This site on a Clostridiaceae phosphoesterase is crowded with lysines and arginines, mostly on loops, with a few nonpolar side chains scattered among them. A binder has to make a defined interface out of long, flexible, positively charged groups that are comfortable in water, and compensate for any water it strips from them.

The target sequence: MERYVLVCTIGGNALKFHEKLRNDVCYKFKKRKAKLPAHFTIKAPFETDKIEDMLKVLQEFQKNNHKTQIKIQEYGKFRKDVIYMNVKVSPEAKKTHDELIDELSKIPWINFKSNEGKNKVFHCTIVSKRIQDKFKEIWDYVNKYPCDFDEYFDNISLYMWNKNTWILLKRYDLK

The starting design, a 66-residue minibinder: QELTEAEQKVDAAMDDILERYGPLLNKVDPEIEKKIQKAVYDFYKGRLSYEQLNSIFKELFKININ

Backbone model:
Amino acid sequence: MERYVLVCTIGGNALKFHEKLRNDVCYKFKKRKAKLPAHFTIKAPFETDKIEDMLKVLQEFQKNNHKTQIKIQEYGKFRKDVIYMNVKVSPEAKKTHDELIDELSKIPWINFKSNEGKNKVFHCTIVSKRIQDKFKEIWDYVNKYPCDFDEYFDNISLYMWNKNTWILLKRYDLK
Amino acid sequence: QELTEAEQKVDAAMDDILERYGPLLNKVDPEIEKKIQKAVYDFYKGRLSYEQLNSIFKELFKININ
Repeated sequence: MERYVLVCTIGGNALKFHEKLRNDVCYKFKKRKAKLPAHFTIKAPFETDKIEDMLKVLQEFQKNNHKTQIKIQEYGKFRKDVIYMNVKVSPEAKKTHDELIDELSKIPWINFKSNEGKNKVFHCTIVSKRIQDKFKEIWDYVNKYPCDFDEYFDNISLYMWNKNTWILLKRYDLK
Repeated sequence: QELTEAEQKVDAAMDDILERYGPLLNKVDPEIEKKIQKAVYDFYKGRLSYEQLNSIFKELFKININ
């Protein structure tokens, strides 16, 4: 039984910007840096001893799907718990994402909870958890640095939890 | 500084809560906001189990979650 997360990692200039901003915020406000690189989540962390069922779906999905456009634009928040860069999926990216959700949902042990499936808020977290005490200060600081990037939903990346970090198990590039 | 095993479990459980309820948290009246603030604080302090926190959120938002 291992713990996994399925994401799209964000590349390009948005990645560079995210890394600088996250490092700066975490250093300035003494907050912990997340272990995953810049990403939006396709399937929130889950545990299984049958990961091979997912690997088959992802391999087949990769063969039949191409990269699509997204915008990384403006900041958002979930109350005083998460600060993120908005991920604005194109109609094509949304369609590809939702088809992936459909294929994953065929796996008997997968369950997409409320707001995790097709009706999710796509976001790329900068800082989260244990930030309530300094939330206003962090929010104001982040908003000094505008973000506006054109990027791609060009990969589906499976990470596995190992000891105290996420290790990339398999990356499926979309062409 | 590394999280203890207990803190890692709390943070993992909080990730699940934020995925379920995140979008709903932004549009709440002041009374509900106070209850959320207390519940989240108590959860990070280890005063609530995941099941207790989830039950509080289900009641606040009147949502059936499988």

All structures and effects on binding described here come from computational prediction, with none measured at the bench.

At the start, binder helix 1 runs across the site, from target K129 and R130, past target V82, to target F78. Helix 2 reaches target R79 and R130, and the N-terminal loop lies by target R32, K35 and N164. Each design is made from the running best and compared with it. Residues belong to the binder unless marked as the target's.

## Design 1: A12Q/V40I

A12Q/V40I greatly improves predicted binding and becomes the running best. On helix 1, A12 only grazes target R3, whereas the longer glutamine rests against it. On helix 2, I40 stays as peripheral to target R79, D81 and Q132 as the valine, and Y44 loses contact with target K129. The reach of Q12 is the more visible explanation, but the substitutions are not tested separately.

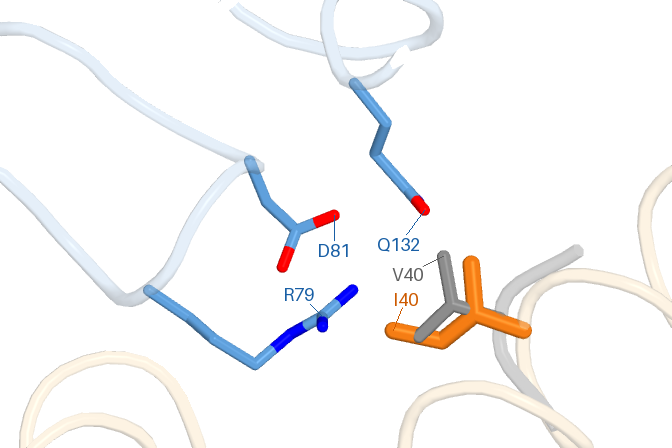
V40I beside target R79, D81 and Q132, with the old side chain gray, the new one orange and target residues blue. These views use one predicted model apiece and draw its polar contacts as dashes; the text goes by what most predictions agree on, which may be fewer bonds.

## Design 2: Q8S/R20F

The Q8S/R20F variant is predicted to bind the target far worse. In the running best, Q8 skims target W161, K163 and N164, while R20 lies along target K113, despite their like charges, and hydrogen-bonds through its backbone to target N115. The variant cannot be placed reliably, so neither helix 1 substitution can be singled out.

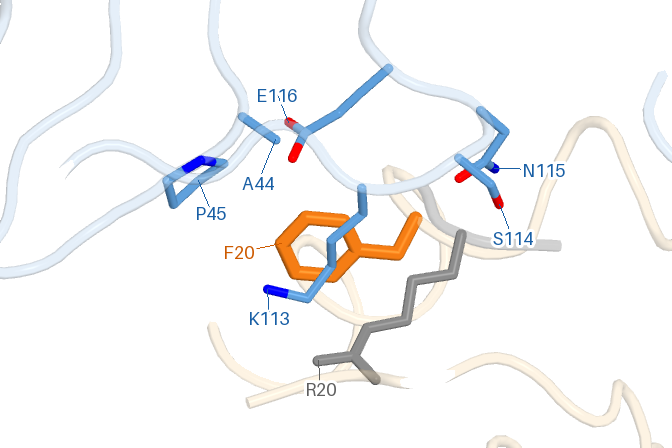
R20F with target A44, P45, K113 and N115.

## Design 3: E19K/P23Y

The E19K/P23Y variant is modelled as a much weaker binder than the running best. On helix 1, E19 normally touches target A44 and P23 nestles against target F78 and V121; the variant has no dependable pose. Lysine adds positive charge at a basic site and tyrosine may overfill the proline's space, so either could be responsible.

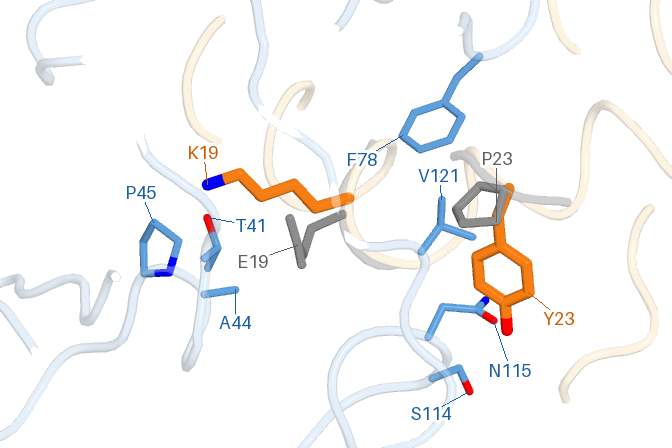
E19K/P23Y laid onto the earlier design's pose, near target T41, A44, F78 and V121.

## Design 4: L24I/I65A

L24I/I65A weakens predicted binding. L24 on helix 1 and I65 in the C-terminal loop only brush target N115 and S114, respectively, and neither replacement keeps a persistent contact. Such marginal losses do not readily explain the result.

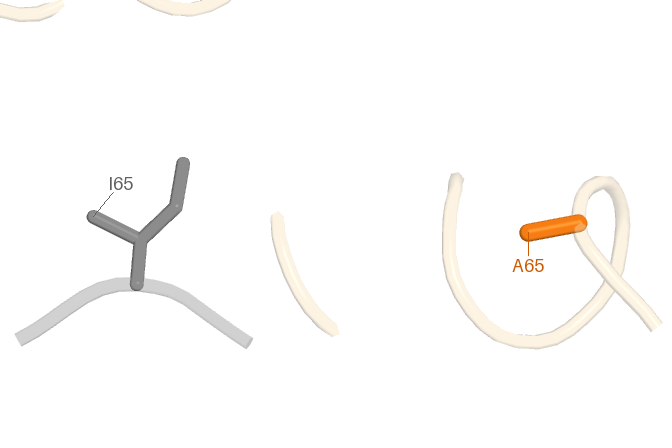
I65A, with the old binder laid onto the new pose and no target residue close enough to draw.

## Design 5: E2K/L25F

The E2K/L25F variant binds far worse in the prediction. In the N-terminal loop, K2 gives up the glutamate's hydrogen bond to target N164. On helix 1, F25 keeps the leucine's contact with target R79 and adds target D81. The binder shifts, gaining some contacts but parting Q1 from target R32 and Q12 from target R3. The charge reversal or the larger ring may favor this poorer placement.

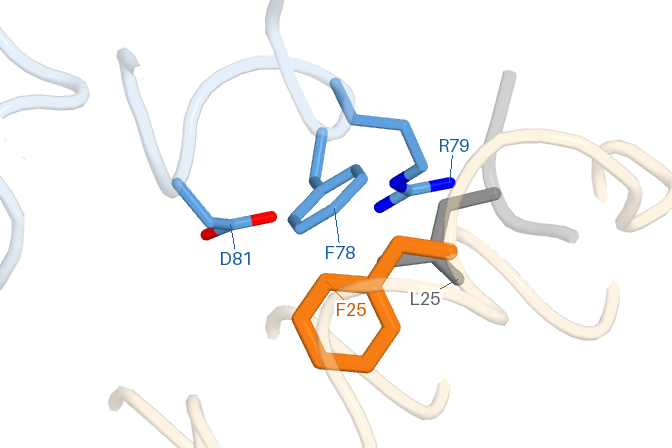
L25F with target F78, R79 and D81.

## Design 6: Q8N/L18Y

The Q8N/L18Y variant is a stronger predicted binder than the running best, and both helix 1 substitutions carry forward. Although shorter than the loosely engaged glutamine, N8 hydrogen-bonds to target K35 and N164 and lies against target W161. Y18 preserves the leucine's packing with target D81 and V82 while adding hydrogen bonds to target D81 and Q132. Nearby, Q12 now hydrogen-bonds to target R3 and touches target W161, and D11 switches its salt bridge from target R130 to target R32. Better-placed polar groups plausibly account for the gain.

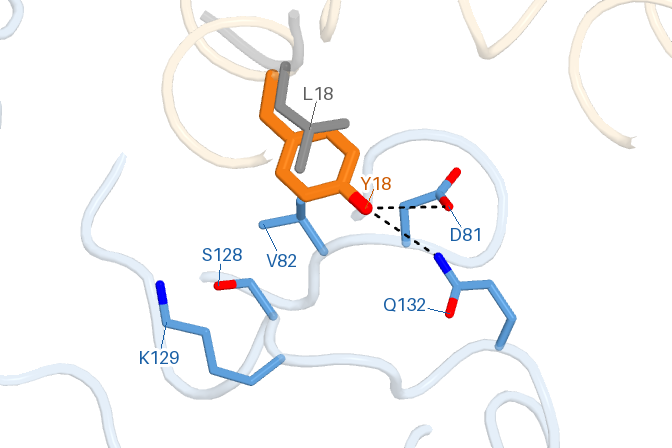
L18Y with target D81, V82 and Q132.

## Design 7: I36E/Y44K

I36E/Y44K sharply weakens predicted binding. On helix 2, I36 and Y44 ordinarily lean on target R79 and R130, respectively, and without them no trustworthy pose emerges. Arginine offers a hydrocarbon stem and a flat face as well as a charge, so even an acid may be a poor exchange for nonpolar packing. K44 could also repel target R130.

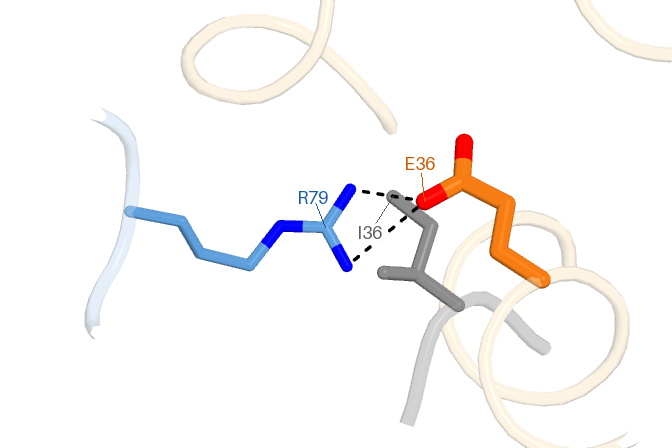
I36E beside target R79.

## Design 8: E33S/Q37D

The E33S/Q37D variant is computed to bind better and becomes the running best. On helix 2, S33 trades the glutamate's packing and salt bridge with target R79 for a hydrogen bond. D37 forms salt bridges with target R79 and K80, which Q37 scarcely reaches. In effect the acid moves one helical turn to where it can serve both cations, a likely source of the gain. Elsewhere, D16 pairs with target R3, L25 moves from target R79 to target F78, and Y18 loses its hydrogen bond to target D81.

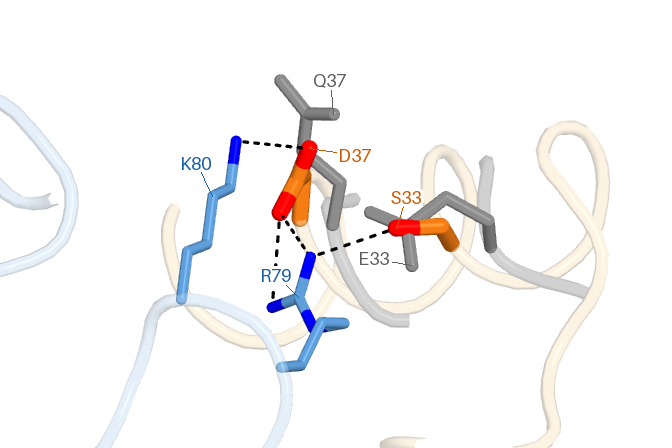
E33S/Q37D with target R79 and K80.

## Design 9: D11E/Y18L

The D11E/Y18L variant is essentially no different from the running best in predicted binding and is not kept. E11 forms its salt bridge with target R130 instead of target R32 and, along with M14 and D15, meets target K129. L18 still covers target D81 and V82 but cannot hydrogen-bond to target Q132. Either that bond is dispensable or the new contacts offset its loss.

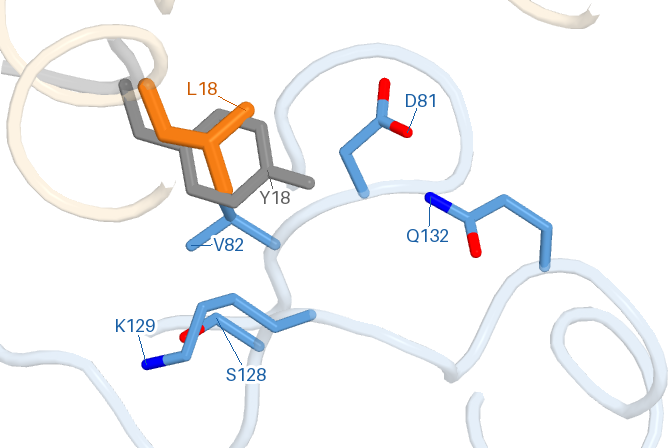
Y18L with target D81, V82, K129 and Q132.

## Design 10: E2V/N26Y

E2V/N26Y greatly weakens modelled binding. E2 by now hardly reaches target N164, so valine has little contact to lose. N26 on helix 1, however, hydrogen-bonds to the backbone of target K77 and R79 and sits against target F78, whereas tyrosine only skims target K77 and F78. Losing the small amide's backbone bonds seems the likelier cause, though Q12 and Y18 also lose hydrogen bonds.

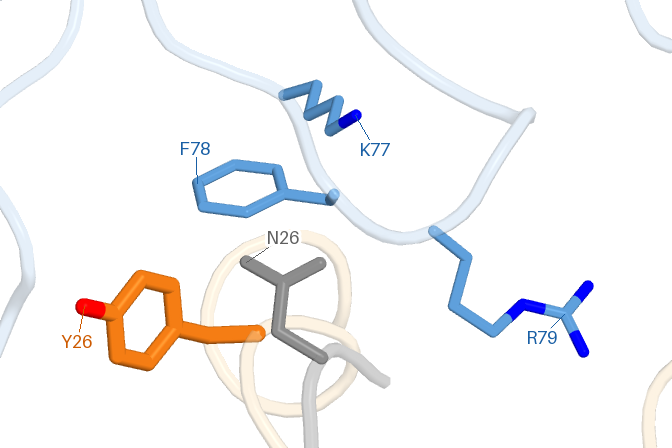
N26Y with target K77, F78 and R79.

## Design 11: I36Q/Y44I

The I36Q/Y44I variant is expected to bind far worse. Q36 and I44 retain only glancing contact with target R79 and R130, respectively, and E19 loses a hydrogen bond to target T41. Neither replacement is charged, which suggests that lost helix 2 packing is the problem shared with I36E/Y44K.

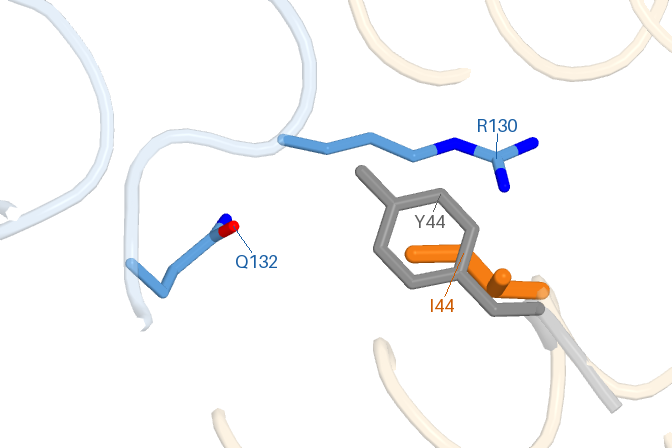
Y44I with target R130 and Q132.

## Design 12: E19Q/R20H

The E19Q/R20H variant is about level with the running best in predicted binding and does not replace it. Q19 stays against target T41 and A44 but drops the hydrogen bond to the threonine. H20 keeps the contacts with target K113 and N115, relieves the close pairing of positive charges, and hydrogen-bonds to the backbone of target S114. These changes may cancel, or each may matter little.

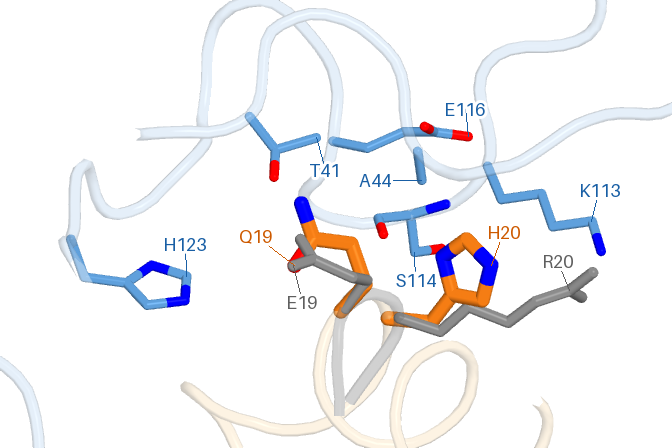
E19Q/R20H with target T41, A44, K113 and S114.

## Design 13: Y18I/E19I

Y18I/E19I has no appreciable effect on predicted binding and is set aside. The hydrogen bonds to target Q132 and T41 disappear, but I18 fits against target F78 and V82, and I19 against target A44, K113 and E116. D16 changes partners from target R3 to target K113. Packing can apparently stand in for polar contacts along this stretch.

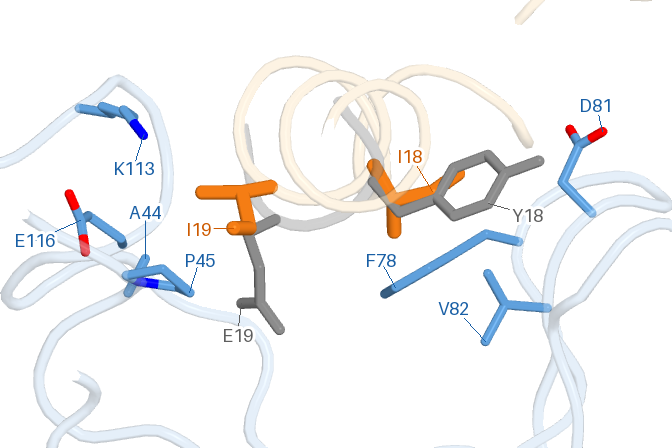
Y18I/E19I with target A44, F78, V82, K113 and E116.

## Design 14: R20H/S33Y

The R20H/S33Y variant is predicted to bind worse. Y33 replaces the serine's hydrogen bond to target R79 with one to target D81 and spreads over target R79, K80 and D81. The binder shifts, H20 moves from target K113 to target A44 and P45, and N8 and Q12 lose hydrogen bonds to target N164 and R3. Since R20H is tolerated alongside E19Q, the bulky tyrosine is the stronger suspect.

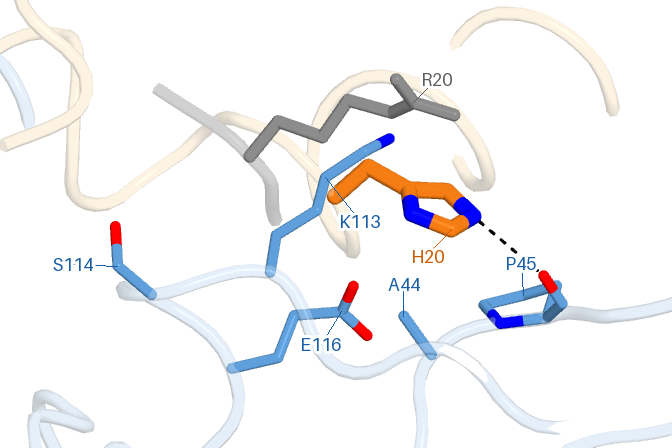
R20H with target A44, P45 and K113.

## Design 15: P23D/V28P

The P23D/V28P variant is a far weaker predicted binder than the running best. D23 keeps the proline's contact with target V121 but loses target F78, and P28, in the loop after helix 1, loses the valine's faint contact with target R79. A carboxylate probably suits this nonpolar patch poorly, although the new proline could also distort the loop.

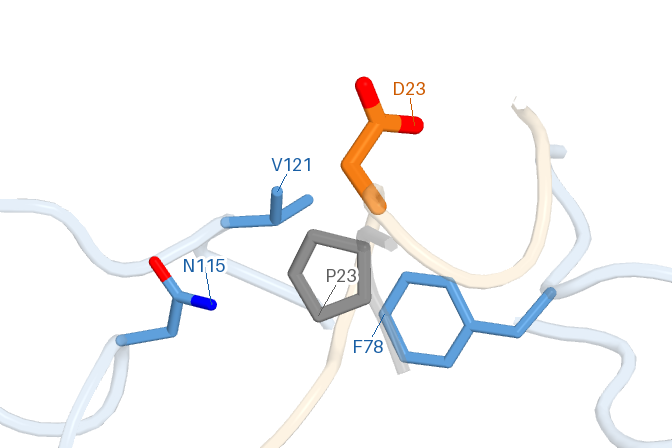
P23D with target F78, N115 and V121.

## Design 16: E19G/Y44L

E19G/Y44L leaves computed binding about the same, so the running best stands. G19 gives up the contacts with target T41 and A44, L44 only grazes target R130, and D16 loses its salt bridge to target R3, while P23 gains contact with target N115. Neither E19 nor Y44 appears essential, which points toward I36 in the earlier losses involving positions 36 and 44.

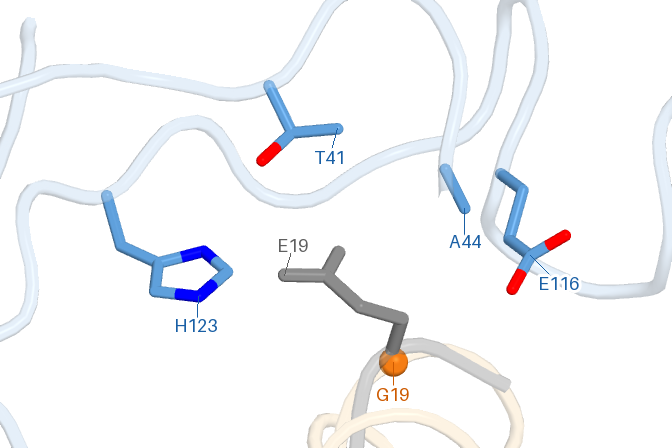
E19G with target T41, A44, E116 and H123.

## Design 17: A13G/F61I

The A13G/F61I variant is predicted to bind about as well and is not carried forward. Neither position 13 on helix 1 nor position 61 on helix 3 holds a contact with the target before or after. Q12 loses its contacts with target R3 and W161, and L25 with target F78, at no evident cost.

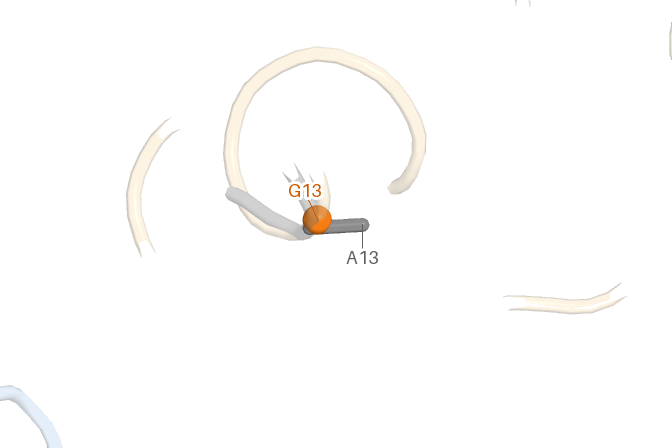
A13G, with no target residue near enough to draw.

## Design 18: G22L/I36N

The G22L/I36N variant is modelled as a much weaker binder than the running best. G22 on helix 1 originally just brushes target F78, and I36 supports target R79; the variant cannot be positioned with confidence. Leucine may not fit where glycine sits, and asparagine again puts a polar group at position 36, so both are plausible causes.

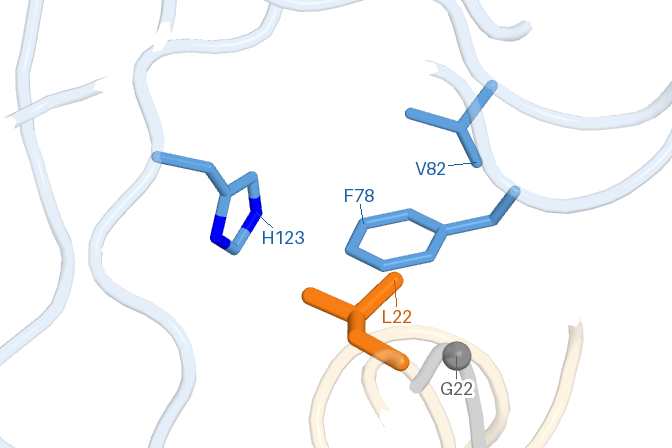
G22L with target F78, V82 and H123.

## What this target wants

The best design overall is design 8, which carries Q8N/A12Q/L18Y/E33S/Q37D/V40I. It has a confidently modelled interface and is predicted to bind far better than the start.

Its sequence: QELTEAENKVDQAMDDIYERYGPLLNKVDPEISKKIDKAIYDFYKGRLSYEQLNSIFKELFKININ

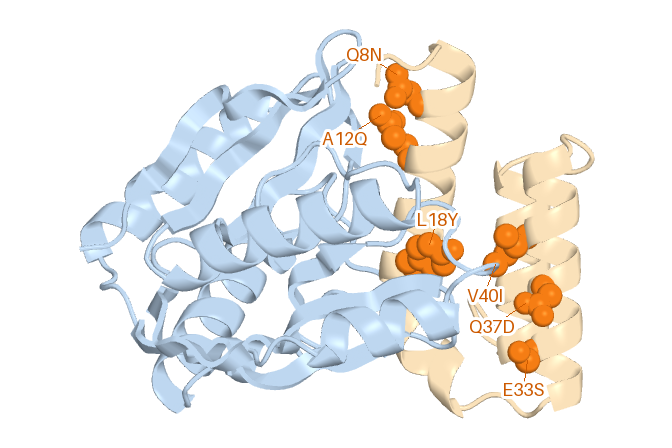
The final complex, with the target pale blue, the binder pale orange and side chains that differ from the start as orange spheres.

Because substitutions come in pairs, preferences at single positions are inferences. On helix 1, the predictions favor well-placed amides: N8 against target K35, W161 and N164, Q12 within reach of target R3, and N26 on the backbone of target K77 and R79. They also favor compact residues beside target F78, namely G22 and P23. Position 18 accepts tyrosine, leucine or isoleucine against target V82, and position 19 is permissive.

On helix 2, the predictions favor surrounding target R79 with a small hydrogen-bonding residue at 33, a nonpolar one at 36 and an acid at 37 that also reaches target K80. They argue against polar replacements for I36, added bulk at 22, 23, 25, 26 or 33, an acid at 23, and new lysines facing this already positive surface.